# A helical minibinder against translation initiation factor IF-1

The target, IF-1 from Acidobacteriota: MAAEPAVVIEILPSAAYRVELGNREQVVAHLAPGRQRNFVRLRVRDEVLVERTALDPARARIVELVRGRANEPGS

The starting binder, 88 residues long: SREEAAREIRTRIRDVNDVLDEIEEALASGKISKAEARYLRTQLKDIRFWLELLLRNVGSPDLRRDYIRVMRHYEAVKGRFLNLLAAQ

Predicted starting complex, target first:
Amino acid sequence: MAAEPAVVIEILPSAAYRVELGNREQVVAHLAPGRQRNFVRLRVRDEVLVERTALDPARARIVELVRGRANEPGS
Amino acid sequence: SREEAAREIRTRIRDVNDVLDEIEEALASGKISKAEARYLRTQLKDIRFWLELLLRNVGSPDLRRDYIRVMRHYEAVKGRFLNLLAAQ
């Protein structure tokens, strides 16, 4: 399905994240598997792309990190 | 639709296969033990079996309930694996 933007609002146990979608809905999301993705640790306020799931609307797959805290100016 | 559900299930099977590959790489690099890899592999193969069964039966009236149960098991197993990697 098409990916949509979301923002990490909470870090949960076991590499889960609560994210807020553009429509203000909050869902639990997990990074899609992959070596680069599995070694990325997301932080609150990170901007990601997520894929919603039709069978389980309370969950999403995080497929990309768009903007992270490490991108702050002056770093 | 059945097509959307099938596509979602196929994506999850691909995800399980990717985690299985990552487990083998972690084992080969010494990041997890043989016992840990065996446990995780067994769980993920069981999860894949159920996803494949659901894919063959996307018309089942229990599809959503069964899919959610399998995916919660997947989340727990993947979480266990990622926690083991983080302890390194």

The site ran across the target from a loop carrying T53, A54, L55 and D56, over strand residues H30, R59 and R61, to a far edge around S14, A15, P33, N38 and R41. The binder met it with helices 1 and 3. Every structure and effect described here came from computational prediction, not measurement. Below, residues belong to the binder unless marked as the target's.

## The target's arginines and the far edge

Round 1 combined E8F and R12I in helix 1 with R72W in helix 3. E8 had hydrogen-bonded to the backbone of target A54 and L55, R12 had lain against target R61, and R72 had paired with target D56. With these mutations, predicted binding came out far weaker than for the starting design, which remained the current lead. The variant could not be placed with confidence, so the cause was uncertain, though phenylalanine could not have kept E8's side-chain hydrogen bonds.

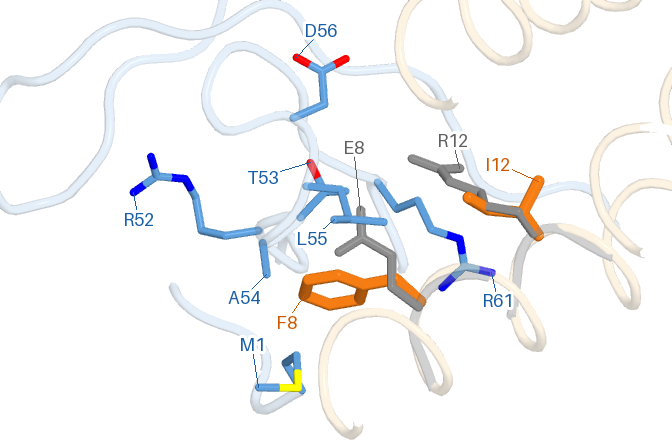
E8F and R12I, overlaid on the earlier pose near target A54, L55 and R61, with old side chains gray, new ones orange and target residues blue. In every panel, a dashed line is a polar contact in that particular model; only those that persist from model to model count as bonds in the text.

Round 2 tried D18Y, E25H, E75L and A86G. D18 had touched target P33, E25 and E75 had formed salt bridges with target R35 and R59 respectively, and A86 had no regular partner. The set was predicted to impair binding. Y18 reached target P33 and G34, and L75 stayed against target H30 and R59, but both salt bridges disappeared, as did E22's hydrogen bond to target N38. The new packing may not have repaid those losses.

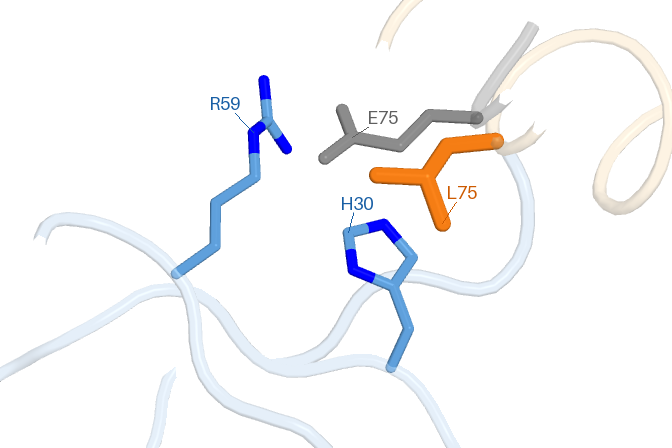
E75L beside target H30 and R59.

Round 3 made I68K, K78Y and L82K along helix 3. I68 had rested on target D56, K78 had hydrogen-bonded to the backbone of target L31, and L82 had grazed target A15 and N38. Predicted affinity increased, and this became the current lead. Y78 kept the backbone bond while adding contact with target P33, K82 settled against target A15, and K68 put a positive charge beside target D56. Both ring packing and a better charge match plausibly helped.

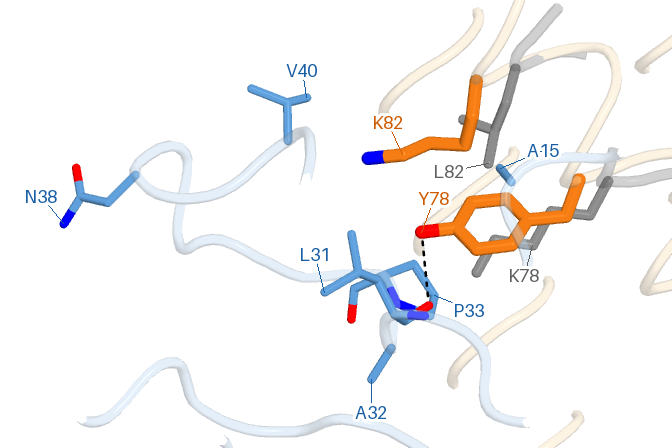
K78Y and L82K near target A15, L31, P33 and N38.

Round 4 introduced R12A, V58P and A86E. R12 had sat close to target R61, whereas A86 and the loop residue V58 had no lasting contacts. The variant was predicted to gain affinity and became the current lead. A12 and P58 stayed clear of the target, and E86 just reached target R41. Relief of repulsion between two arginines was a reasonable explanation, though the proline or the new acid could also have contributed.

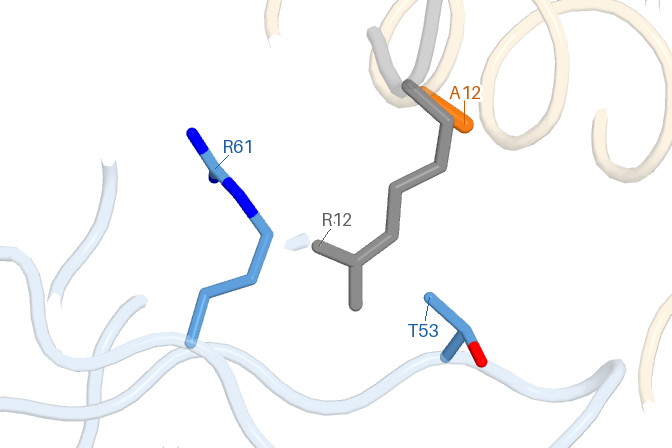
R12A beside target T53 and R61.

Round 5 joined I47A and R56P in helix 2, both off the interface, to E75Y and G79D. E75 had touched target H30 and paired with target R59, while G79 had skimmed target S14 and A15. The predicted direction of binding was sharply downward. Y75 met target H30 without the salt bridge, D79 pressed against target S14 and A15 and gained a backbone hydrogen bond, and Y67 and R72 lost their hold on target D56. Crowding at position 79, or a proline disturbing helix 2, might have shifted the binder.

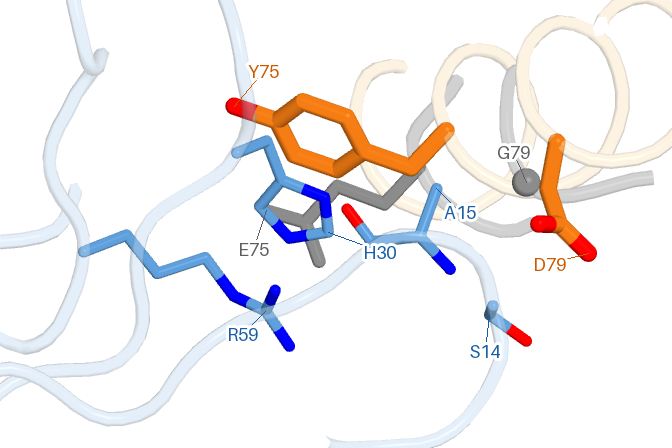
E75Y and G79D near target S14, A15, H30 and R59.

## Around the target's L55 loop

Round 6 brought E4L, E8Y, I9F and R72L. E4 had brushed target A54, E8 had gripped the loop's backbone, I9 had touched target L55, and R72 had bridged to target D56. With these mutations, modelled binding came out far weaker than for the current lead. No reliable arrangement of the complex emerged. As in round 1, an aromatic at position 8 coincided with removal of R72, so their effects could not be separated.

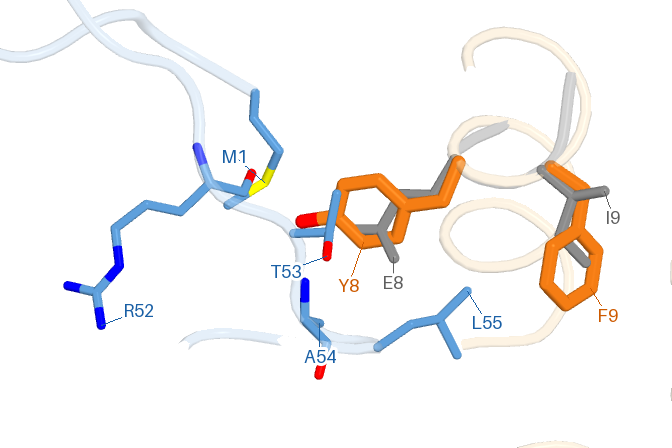
E8Y and I9F, overlaid on the earlier pose near target T53, A54 and L55.

Round 7 tested I9A, E25D and R64E. I9 and R64 had flanked target L55, with R64 also hydrogen-bonding to the loop's backbone; E25 had no stable partner in this lead. The prediction was a severe impairment. D25 formed a salt bridge with target R35, but A9 and E8 lost their packing against target L55, and E64 made no backbone bonds. Glutamate cannot donate hydrogen bonds as arginine does, and that, with the shorter A9, probably loosened the loop's seat.

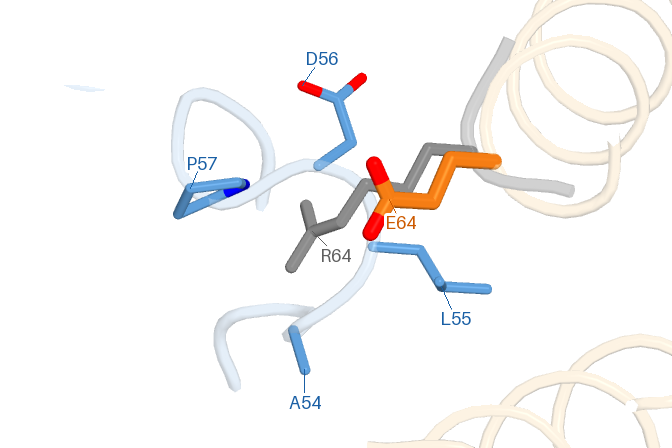
R64E beside target A54, L55 and D56.

Round 8 combined A5E, L63I and Y67D. All three original residues had surrounded target L55, and Y67 had also touched target D56. Predicted affinity fell steeply relative to the current lead. The model gave no trustworthy placement to inspect, but putting two carboxylates around a leucine, one near a target aspartate, would be expected to cost binding.

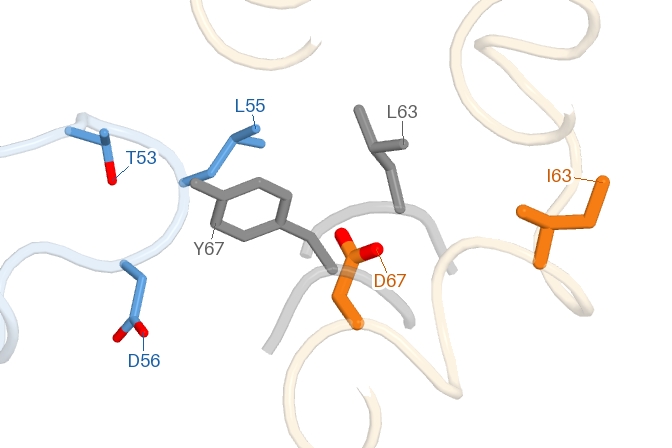
Y67D and L63I, overlaid on the earlier pose near target T53, L55 and D56.

## The target surface at H30, A15 and P33

Round 9 made E22G, E75Y, V77A and K82H. E22 had hydrogen-bonded to the backbone of target G34, V77 had been off the interface, and K82 had touched target A15. E75 had paired with target R59 while lying near the like-charged target D56. The variant was predicted to gain affinity and became the current lead.

Y75 lay against target H30 and R59, Y78 also reached target H30, and H82 spanned target A15 and N38. This aromatic packing seemingly outweighed the loss of E22's bond and of the salt bridges from E75 and R72. Since E75Y had also appeared in round 5, the accompanying mutations evidently mattered.

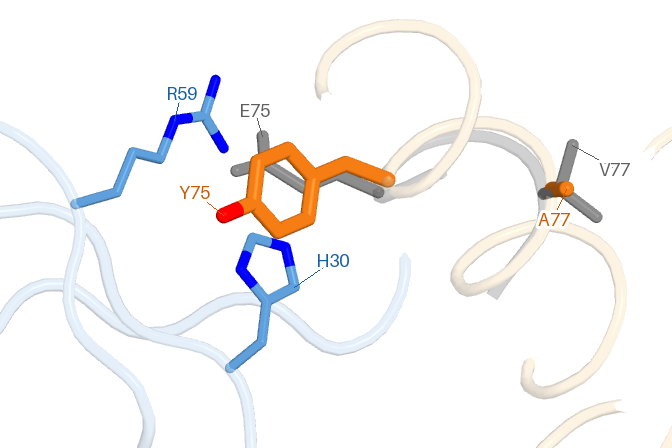
E75Y and V77A with target H30 and R59.

Round 10 tried A5D, I23V, G79D and H82G. A5 had touched target L55, I23 had no target partner, G79 had skimmed target S14, and H82 had covered target A15 and N38. Computed binding moved steeply downward. D5 put a charge against target L55, G82 only grazed target F39 and R41, and Y78 left target H30. D79 again bonded to the backbone of target A15. Its presence in two large predicted losses suggested, without proving, that aspartate fitted poorly here despite that bond.

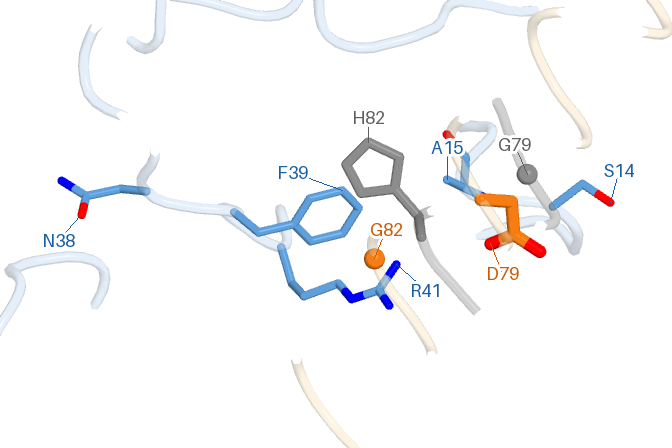
H82G and G79D near target S14, A15, N38, F39 and R41.

Round 11 introduced D15Y, E25M and Y75F. D15 had touched target P33 and paired with target R61, E25 had paired with target R35, and Y75 had rested on target H30 and R59. With these mutations, predicted binding came out far weaker than for the current lead. F75 kept the same partners and Y15 spread over target A32, P33 and R61, but both salt bridges were gone. The missing charges were a likely cause, although the hydroxyl of Y75 might also have counted.

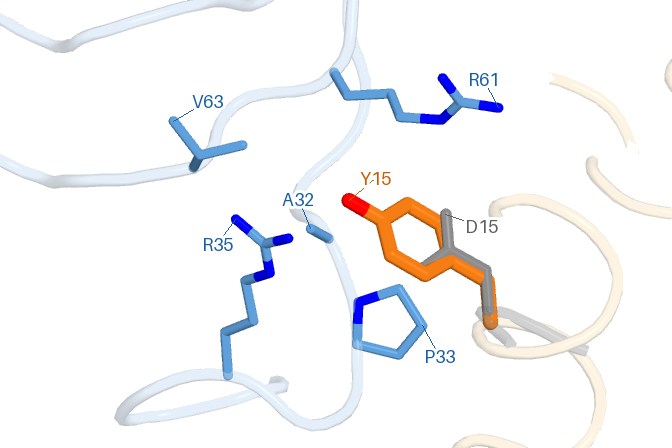
D15Y beside target A32, P33 and R61.

## Helix 1 against the target's loop and R61

Round 12 brought E8D, D15K, L63F and F81W. E8 had bonded to the target loop's backbone, D15 had paired with target R61, L63 had touched target L55, and F81 had brushed target N38. The set was predicted to impair binding severely. With no dependable pose, there were no new contacts to read. A lysine facing target R61 was a natural suspect, as was extra bulk beside target L55.

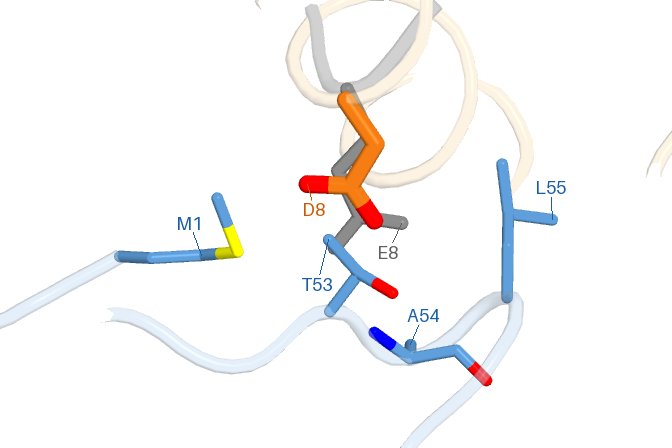
E8D, overlaid on the earlier pose near target T53, A54 and L55.

Round 13 tested E8L, K68L and N83Y. E8 had held the backbone of target A54 and L55, K68 had lain against target D56, and N83 had made glancing contact with target S14. Predicted affinity decreased. Both leucines still touched the loop and Y83 found no partner, but the hydrogen bonds from position 8 vanished, and A5, I9 and L63 all came off target L55. Those bonds may therefore have positioned the loop for its hydrophobic neighbours.

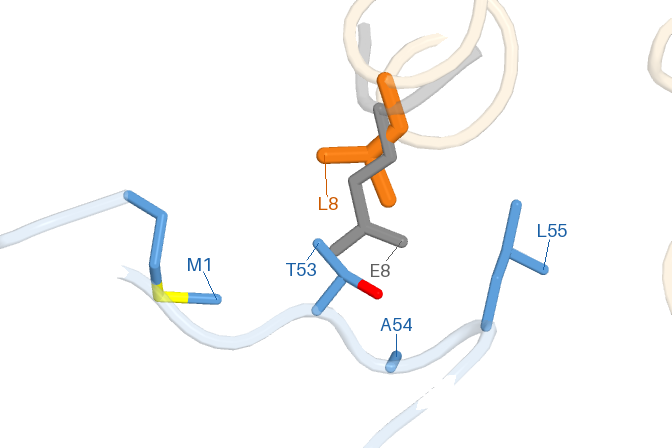
E8L beside target T53, A54 and L55.

Round 14 combined I9E, D15E, Y67M and K68Y. I9 and Y67 had touched target L55, Y67 and K68 had touched target D56, and D15 had paired with target R61. The variant was predicted to lose affinity. E15 preserved the salt bridge and added a hydrogen bond to target H30. However, E9 and L63 lost target L55, M67 no longer reached target D56, and Y68 scarcely did. Poorer enclosure of the loop probably outweighed the added polar contacts.

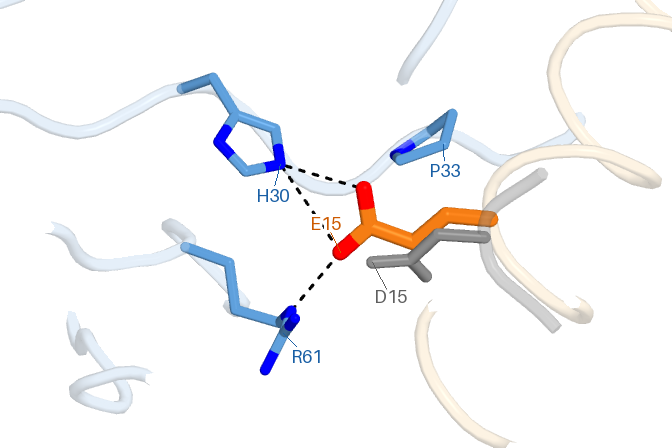
D15E beside target H30, P33 and R61.

Round 15 made A5V, E8D and L85I. A5 had touched target L55, E8 had bonded to the loop's backbone, and L85 had grazed target N38. Predicted binding moved in neither direction, and the current lead was kept. V5 stayed on target L55, I85 met target F39, and D8 retained the bonds to target A54 and L55. The shorter acid thus seemed adequate, which pointed toward the other mutations as the trouble in round 12.

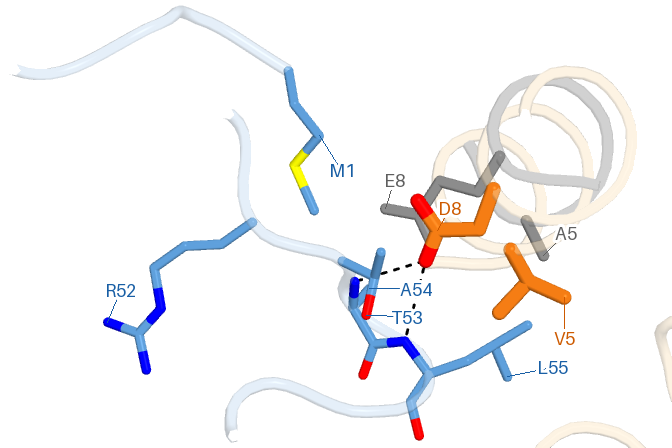
E8D and A5V near target T53, A54 and L55.

## Along the binder's helix 3

Round 16 tried K68I, Y78K and E86A, each restoring a starting residue. K68 had touched target D56, Y78 had lain against target A15 and H30 while bonding to target L31, and E86 had formed a salt bridge with target R41. With these reversions, predicted binding came out far weaker than for the current lead. I68 still touched target D56 and K78 kept the backbone bond, but the ring packing and salt bridge were lost. This supported the three residues as a group, without ranking them.

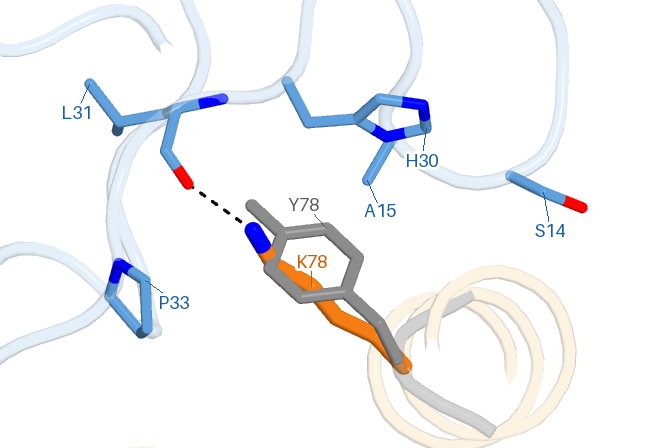
Y78K near target A15, H30, L31 and P33.

## The whole interface

The best design overall was the one from round 9: SREEAAREIRTAIRDVNDVLDGIEEALASGKISKAEARYLRTQLKDIRFWLELLLRNPGSPDLRRDYKRVMRHYYAAYGRFHNLLEAQ

It carried R12A, E22G, V58P, I68K, E75Y, V77A, K78Y, L82H and A86E, accumulated in rounds 3, 4 and 9. Its interface was modelled with confidence, and its predicted binding was far better than the starting design's.

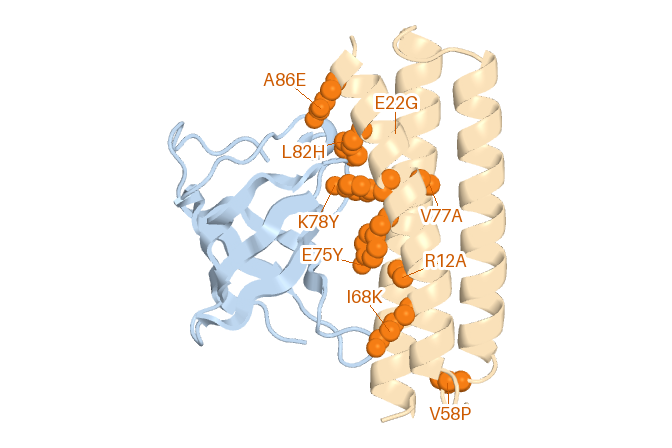
The final complex, with the target pale blue, the binder pale orange and side chains that differ from the start as orange spheres.

Because mutations always came in groups, the preferences at single positions remained inferences. Around target L55, the predictions favored an uncharged pocket made of alanine or valine at position 5 together with I9, L63 and Y67. An acid at position 8 and arginine at 64 held the loop's backbone, while Y67 and K68 sat against target D56.

Across the rest of the site, they favored an acid at 15 and a small neutral residue at 12 near target R61, and tyrosines at 75 and 78 against target H30. They also favored glycine at 79, histidine at 82 by target A15 and N38, and glutamate at 86 facing target R41. They disfavored acids in the leucine pocket or at 64 and 79, hydrophobic or aromatic residues at 8 and 72, and loss of the negative charge at 15.